# Nanobody variants against DNA polymerase III subunit alpha

The target is DNA polymerase III subunit alpha from Gammaproteobacteria.

Target sequence: MSTEDYLVKRAKEGLEERLAFLFPDEEERVKRRPEYDERLETELQVINQMGFPGYFLIVMEFIQWSKDNGVPVGPGRGSGAGSLVAYALKITGPRSAGI

Starting nanobody, numbered sequentially along the chain: QVQLVESGGGLVQPGGSLRLSCAASGSSFSSYDMGWYRQAPGKQRELVAHILSNGYTIYADSVKGRFTISRDNAKNTVYLQMNSLKPEDTAVYYCNEIDPEALGLSISEFLASGSWGQGTQVTVSS

The predicted pose of the binder on its target:
Amino acid sequence: MSTEDYLVKRAKEGLEERLAFLFPDEEERVKRRPEYDERLETELQVINQMGFPGYFLIVMEFIQWSKDNGVPVGPGRGSGAGSLVAYALKITGPRSAGI
Amino acid sequence: QVQLVESGGGLVQPGGSLRLSCAASGSSFSSYDMGWYRQAPGKQRELVAHILSNGYTIYADSVKGRFTISRDNAKNTVYLQMNSLKPEDTAVYYCNEIDPEALGLSISEFLASGSWGQGTQVTVSS
């Protein structure tokens, strides 16, 4: 599986988890999903086209490693209304979930 | 305006070693995530290694145990020590600089915040 395809897979899986958190009610989640899916797909295409799938995956791995080992995450990695892909990969926190 | 200049590429026999350097011209080097990517003919550019601003290092599985990334913030330089080189390591190696704060921005702002060098050729052949 290519790095690009792997990023898409992990981002879609992560978005499912984030949507269940944002919209615990299944009917509301189904109503809101198309907006999130469309934005996620657009961002994934740009990230892959520009050659950055490896960087996003590495930062995702670092953040997961930091959580698993009790190591603080460095500054500048979780603020603002930013990338939905970064949110889906759990690079950024809940404040980045805005559309 | 940030410029990244790679050096240290060349022709080497299998089993040999090379050390790549990338000098950055910007004033915020110590805050940036630095990385090495490579692109072989007919293939997509792939990650080799990253060193984050806090010193955390990550390697592609294909180079673990053979390559070591390091940085010297006083010299604004990132290095890649490549040992036990194999023919499949043949590629153009690119230095990359990423502002980790840009991960909190829109995708277009993130893309505008990063920089790439021009590349250095590494050829591993007998």

All structures and effects described here come from computation, and none was measured in an experiment.

## 1. Leu52Phe/Tyr56Thr/Ile58Thr

With Leu52Phe/Tyr56Thr/Ile58Thr in CDR2, predicted binding is improved, and this becomes the best design so far. Binder Leu52 rested on target Phe62, while the phenylalanine also reaches target Ile58 and Val59. The threonines only graze Phe62 and Ile58, where their larger predecessors packed. Broader coverage of this hydrophobic helix could help, but no single edit can take the credit.

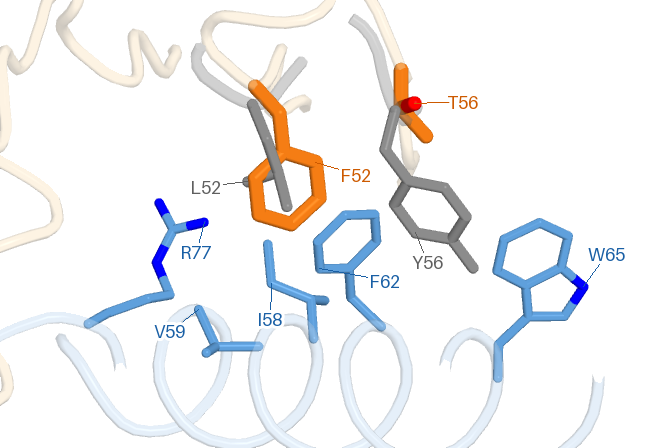
Leu52Phe and Tyr56Thr near target Ile58, Val59 and Phe62, with old side chains gray, new ones orange and target residues blue. Throughout, dashed lines are the polar contacts of just the one model drawn; the text counts only contacts that most of the models share.

## 2. Leu105Tyr/Leu111Asp

The CDR3 variant Leu105Tyr/Leu111Asp is a poorer predicted binder and is dropped. The tyrosine keeps the leucine's backbone hydrogen bond to target Ser83. Binder Leu111 lay against target Met50 and Phe52, and aspartate retains only Met50. A charge on that nonpolar patch is the likelier culprit.

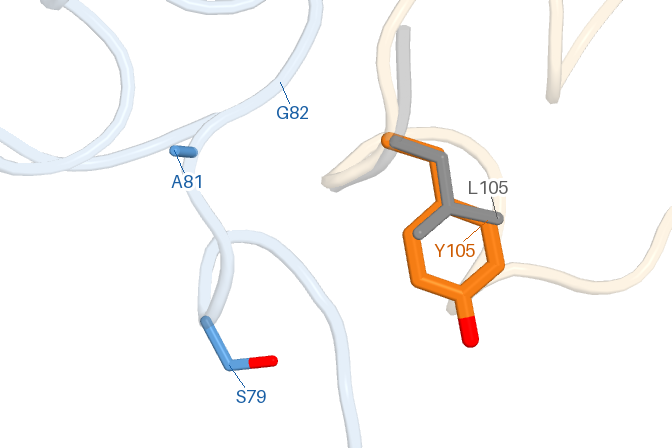
Leu105Tyr beside target Ser79, Ala81 and Gly82.

## 3. Asp33Phe/Gly104Ala/Phe110Gly

Asp33Phe/Gly104Ala/Phe110Gly is far less likely to bind, by the model, and is discarded. It has no reliable placement, so only the old contacts can guide us. In CDR1, Asp33 made a hydrogen bond to target Tyr55 and a salt bridge to Arg77. In CDR3, Gly104 skimmed the target's glycine-rich loop, and Phe110 packed against target Phe52, Tyr55 and Phe56. Lost polar bonds, crowding or a cavity could each be responsible.

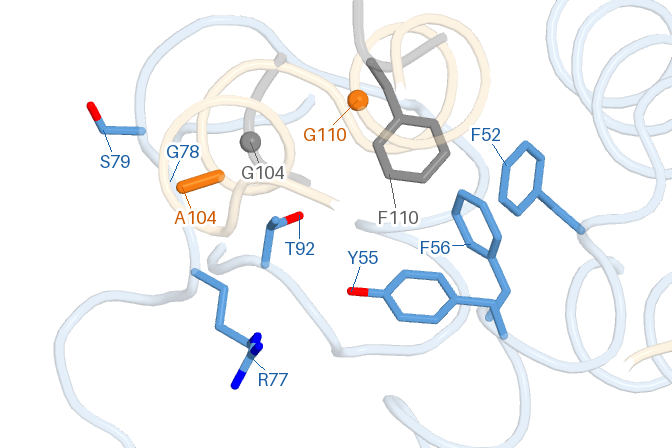
Gly104Ala and Phe110Gly laid onto the earlier design's pose, near target Phe52, Tyr55, Phe56 and Arg77.

## 4. Phe110Ile

On its own, Phe110Ile is predicted to be harmful, so phenylalanine stays. The ring nestled among target Phe52, Tyr55 and Phe56, whereas isoleucine merely brushes Phe56 and Ser83. Binder Asp33 also loses its hydrogen bond to Tyr55. Hydrophobicity seems insufficient here, probably because a short, branched side chain cannot fill the space between the aromatics.

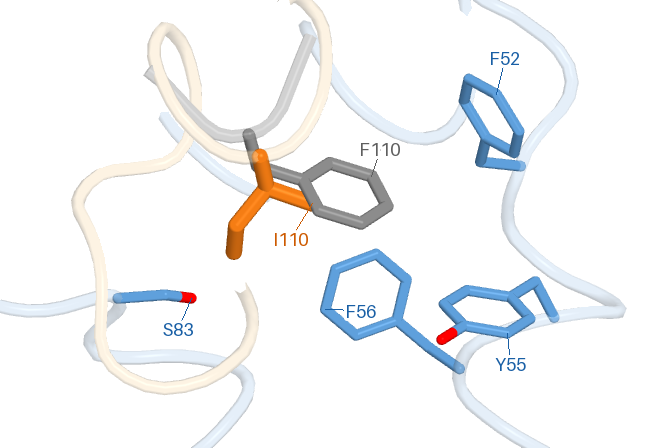
Phe110Ile with target Phe52, Tyr55, Phe56 and Ser83.

## 5. Asn54Asp/Glu101Lys/Ser106Thr

Predicted binding is essentially unchanged by Asn54Asp/Glu101Lys/Ser106Thr, which is not adopted. Binder residue 54 in CDR2 still grazes target Phe62, and residue 106 in CDR3 still grazes Gly82 and Ser83. Glu101 lightly touched target Arg77, while the lysine packs on Gly76 and bonds to it backbone to backbone. Tolerance of a charge reversal suggests that the charge at 101 matters little.

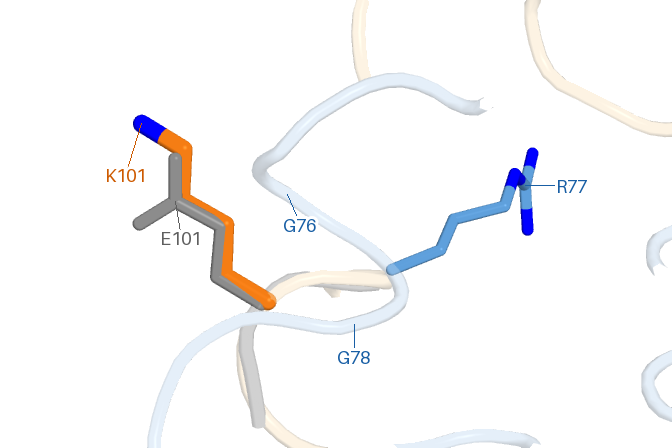
Glu101Lys beside target Gly76, Arg77 and Gly78.

## 6. Asp33Ala/Leu103Val/Leu111Ala

Asp33Ala/Leu103Val/Leu111Ala is predicted to bind much worse and is set aside. The model cannot place it with confidence. The edits remove Asp33's polar bonds to target Tyr55 and Arg77, shorten Leu103 where it met Tyr55, Phe56, Val59 and Ile91, and trim Leu111 where it covered Met50 and Phe52. Weakening these anchors together is probably too much, though their shares are unknown.

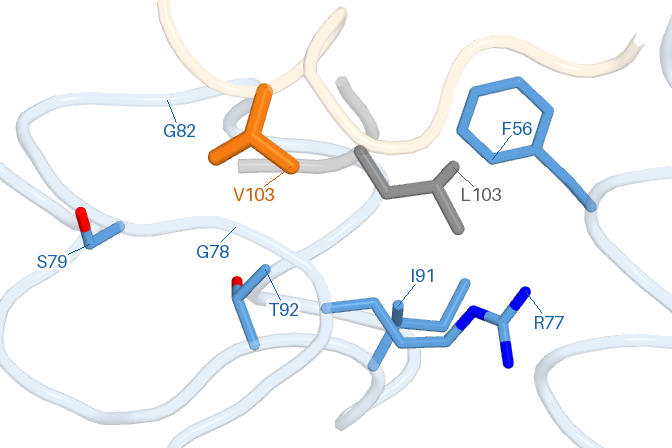
Leu103Val laid onto the earlier design's pose, among target Phe56, Arg77, Ile91 and Thr92.

## 7. Ser106Thr

Tested alone, Ser106Thr is predicted to be harmless but no help, and serine is kept. Both side chains make only glancing contact with the target around Gly82 and Ser83, so the added methyl apparently finds little to pack against.

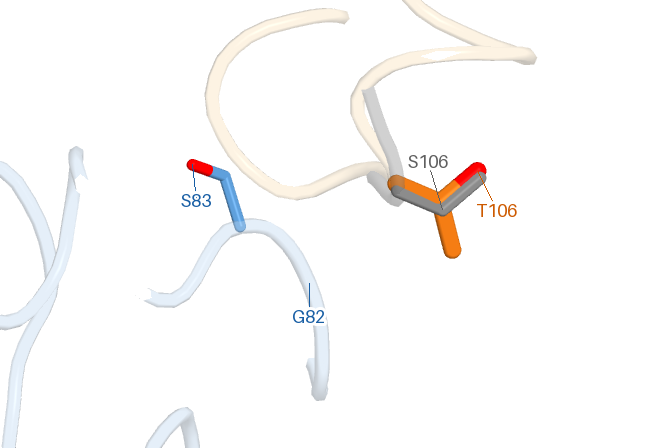
Ser106Thr next to target Gly82 and Ser83.

## 8. Gly114Ile

Gly114Ile, late in CDR3, gives a better predicted binder and is carried forward. Glycine had no lasting contact with the target, whereas isoleucine packs on target Phe52. Covering more of that ring plausibly explains the gain, even though binder Ile98 loses its own contact with it and Asp33 loses its hydrogen bond to Tyr55.

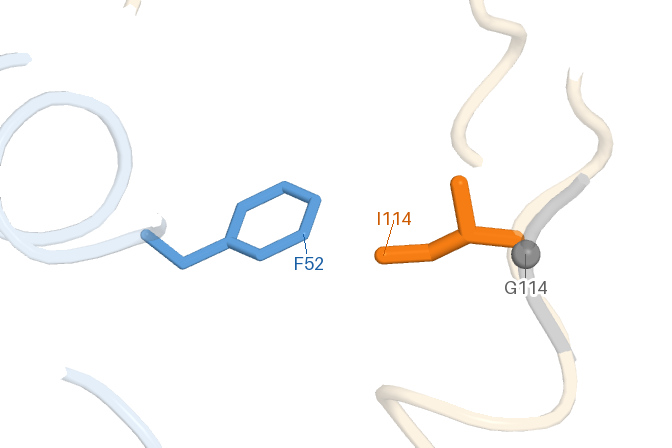
Gly114Ile beside target Phe52.

## 9. Asn54Tyr

Asn54Tyr reduces predicted binding and is not kept. Asparagine and tyrosine both pack against target Phe62, so the bigger ring brings no new partner. The contacts do not explain the decline.

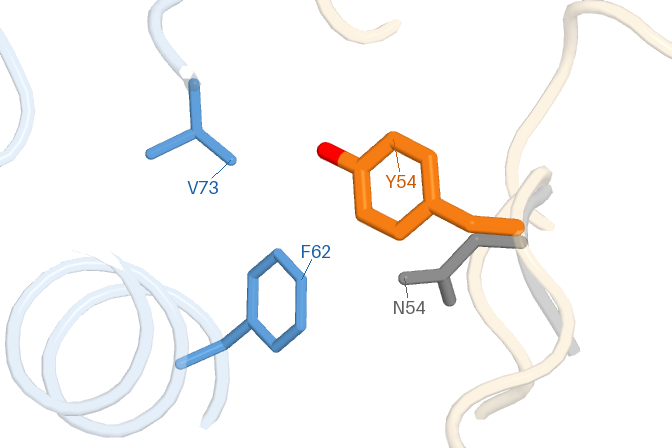
Asn54Tyr near target Phe62 and Val73.

## 10. Leu103Tyr

Leu103Tyr makes a far poorer predicted binder, and leucine remains. In the best design so far, Leu103 packs on target Tyr55. Tyrosine adds a hydrogen bond to it and reaches Val59 and Ile91, but binder His50 comes off target Ile58, and binder Phe52 and Pro100 come off Arg77. The ring may be too large for this pocket, making its contacts at its neighbors' expense.

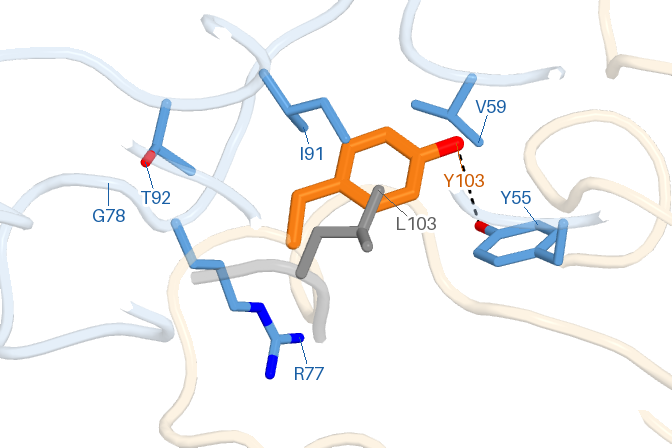
Leu103Tyr among target Tyr55, Val59, Arg77 and Ile91.

## 11. Thr56Tyr/Leu105Gly

The model finds Thr56Tyr/Leu105Gly less likely to bind, so neither edit is retained. The restored tyrosine keeps threonine's contact with target Phe62 and adds Trp65. Glycine, however, loses Leu105's backbone hydrogen bond to target Ser83, and binder Glu101 loses its own to Gly76. Glycine still has the atoms for such a bond, so a floppier CDR3 is a reasonable suspicion.

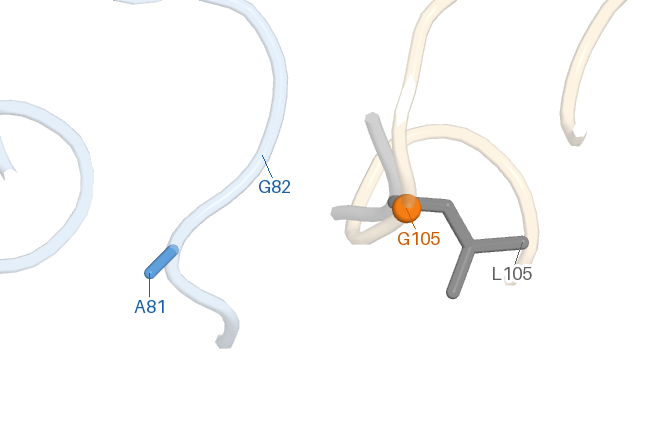
Leu105Gly beside target Ala81 and Gly82.

## 12. Phe52Leu

Phe52Leu, restoring the starting residue, is predicted to be helpful and joins the best design so far. Leucine keeps the phenylalanine's contacts with target Ile58, Val59 and Phe62 and trades Arg77 for Tyr55. Binder Asp33 regains its hydrogen bond to Tyr55, and Thr56 settles on target Ile58. The smaller side chain may let CDR1 and CDR2 seat better, which cautions against crediting phenylalanine for the gain in variant 1.

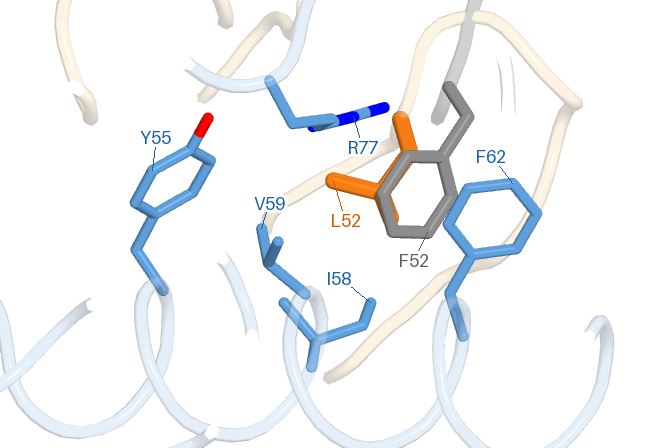
Phe52Leu with target Tyr55, Ile58, Val59, Phe62 and Arg77.

## 13. Met34Ile/Leu52Met/Glu101Gly

Predicted binding is reduced with Met34Ile/Leu52Met/Glu101Gly, and the variant is dropped. Binder residue 34 in CDR1 makes no steady target contact in either form. Methionine at 52 holds target Val59 and Phe62 but gives up Tyr55 and Ile58, and glycine at 101 leaves target Gly76. Either loss of packing could account for the result.

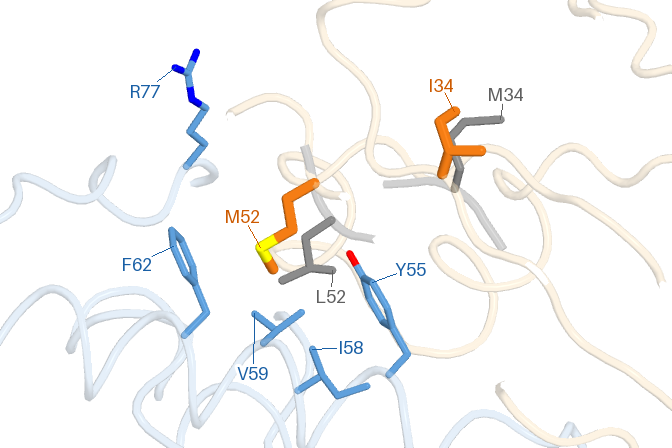
Leu52Met and Met34Ile, shown with target Tyr55, Ile58, Val59 and Phe62.

## 14. Ile98Glu/Phe110Pro/Ile114Leu

The CDR3 variant Ile98Glu/Phe110Pro/Ile114Leu is predicted to bind far worse and goes no further. No trustworthy complex emerges. Previously, Ile98 packed on target Phe52 and Tyr55, Phe110 on Tyr55 and Phe56, and Ile114 on Phe52. A charge against these aromatics and a backbone-constraining proline both look more disruptive than the conservative leucine.

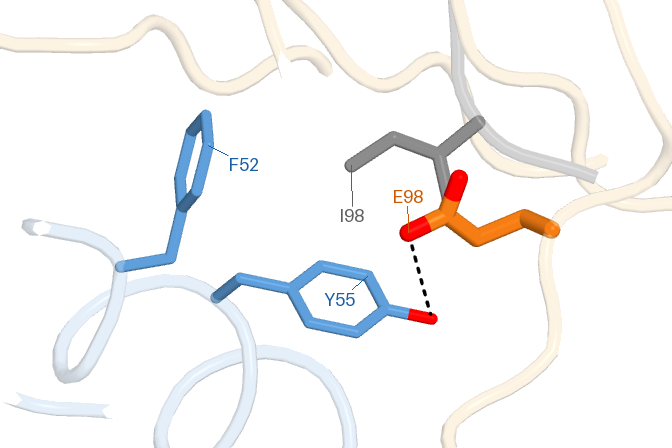
Ile98Glu beside target Phe52 and Tyr55.

## 15. Asn54Val/Ile107Val

Asn54Val/Ile107Val is more likely to bind, by the model, and becomes the best design so far. Valine at 54 packs on target Phe62, as asparagine did. In CDR3, valine at 107 keeps isoleucine's contacts with target Glu43, Val46 and Ile47 but no longer packs on Ser83. Compact nonpolar side chains may fit these sites better, though the contacts show no clear gain and the edits are not separated.

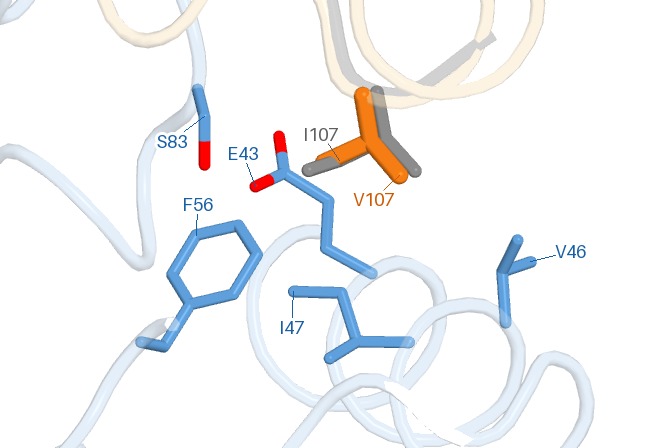
Ile107Val near target Glu43, Val46, Ile47 and Ser83.

## 16. Pro100Tyr

Pro100Tyr in CDR3 leaves predicted binding about where it was, so proline stays. Proline only brushed target Tyr55, Gly76 and Arg77. Tyrosine packs against Val59, Gly74 and Pro75 and hydrogen-bonds to the Gly74 backbone. Losing proline's rigidity may offset these additions.

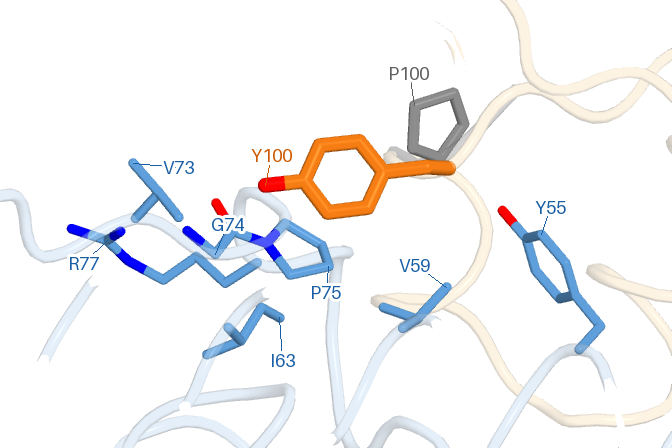
Pro100Tyr with target Val59, Gly74, Pro75 and Arg77.

## 17. Leu105Glu/Val107Thr/Phe110Met

Leu105Glu/Val107Thr/Phe110Met is a poorer predicted binder and is left behind. Glutamate preserves the backbone hydrogen bond to target Ser83. Threonine gains hydrogen bonds to target Glu43 and Ser83 but loses valine's packing on Val46. Methionine meets Tyr55 and Phe56, as phenylalanine did. The new bonds may not repay the cost of shedding water, and a flexible chain may replace the ring imperfectly.

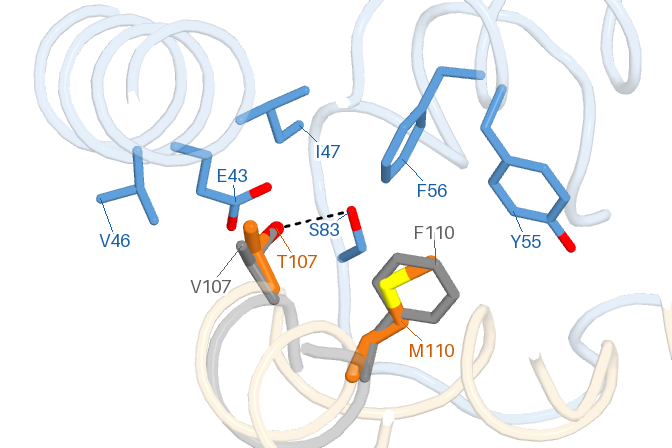
Val107Thr and Phe110Met with target Glu43, Val46, Ile47, Tyr55, Phe56 and Ser83.

## 18. Leu52Tyr/Glu101Thr/Leu111Tyr

With Leu52Tyr/Glu101Thr/Leu111Tyr, predicted binding is sharply reduced, and the edits are discarded. Tyrosine at 52 keeps target Phe62, adds Arg77 and swaps packing on Ile58 for a hydrogen bond to its backbone. Threonine at 101 still meets target Gly76. Tyrosine at 111 extends from target Met50 and Phe52 to Ile47 and Phe56, and bonds to the Phe52 backbone. Meanwhile binder Asp33 stops packing on Tyr55, hinting that the bulky rings disturb the fit.

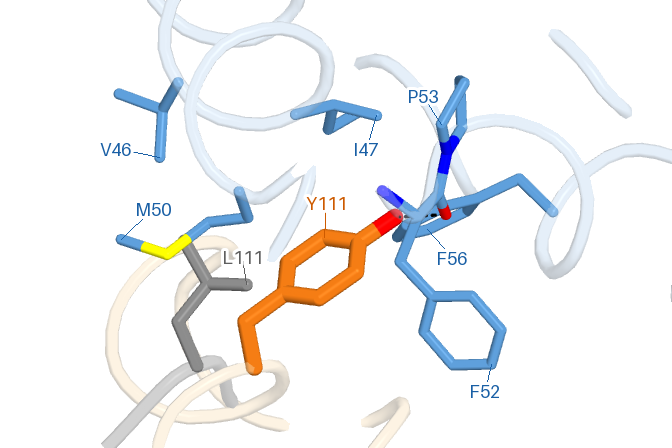
Leu111Tyr among target Ile47, Met50, Phe52 and Phe56.

## What this target wants

The best design overall is variant 15, which differs from the start by Asn54Val/Tyr56Thr/Ile58Thr/Ile107Val/Gly114Ile. It is predicted to bind far better than the starting nanobody, with a confidently modelled interface.

Final sequence: QVQLVESGGGLVQPGGSLRLSCAASGSSFSSYDMGWYRQAPGKQRELVAHILSVGTTTYADSVKGRFTISRDNAKNTVYLQMNSLKPEDTAVYYCNEIDPEALGLSVSEFLASISWGQGTQVTVSS

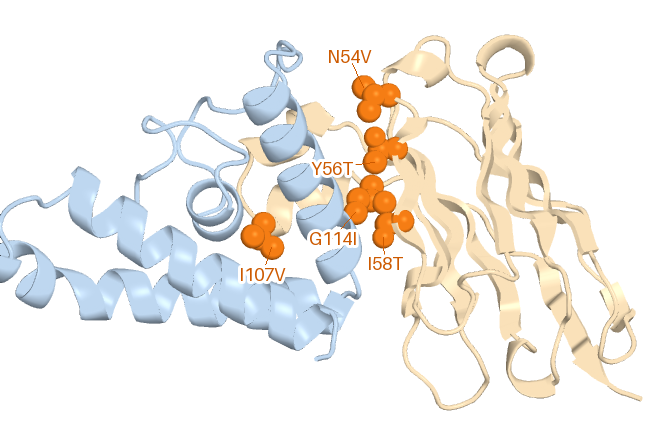
The final complex, with the target pale blue, the binder pale orange and side chains that differ from the start as orange spheres.

The predictions favor close-fitting nonpolar cover for the target's aromatic cluster of Phe52, Tyr55 and Phe56. In CDR3, that means phenylalanine at 110, leucine at 103 and isoleucine at 114, each supported by a single edit. Binder Ile98 and Leu111 complete the cover, with framework Tyr37 and Trp116 also on target Phe52, while Val107 extends it to Val46 and Ile47.

Along target Ile58 and Phe62, the model prefers modest CDR2 side chains: leucine at 52 and, with less certain individual contributions, valine at 54 and threonines at 56 and 58. The polar contacts to preserve appear to be binder Asp33 with target Tyr55 and the backbone of residue 105 with target Ser83. Binder positions 100 and 106 accept the substitutions tried, and 101 seems to tolerate either charge.

The predictions disfavor tyrosine at 54 or 103 and isoleucine at 110. Combined edits also argue against charges at 98 or 111, glycine at 101 or 105, and shrinking several anchors at once. Extra contacts and hydrogen bonds repeatedly fail to improve predicted binding, so the model seems to reward side chains that fill a site without displacing their neighbors.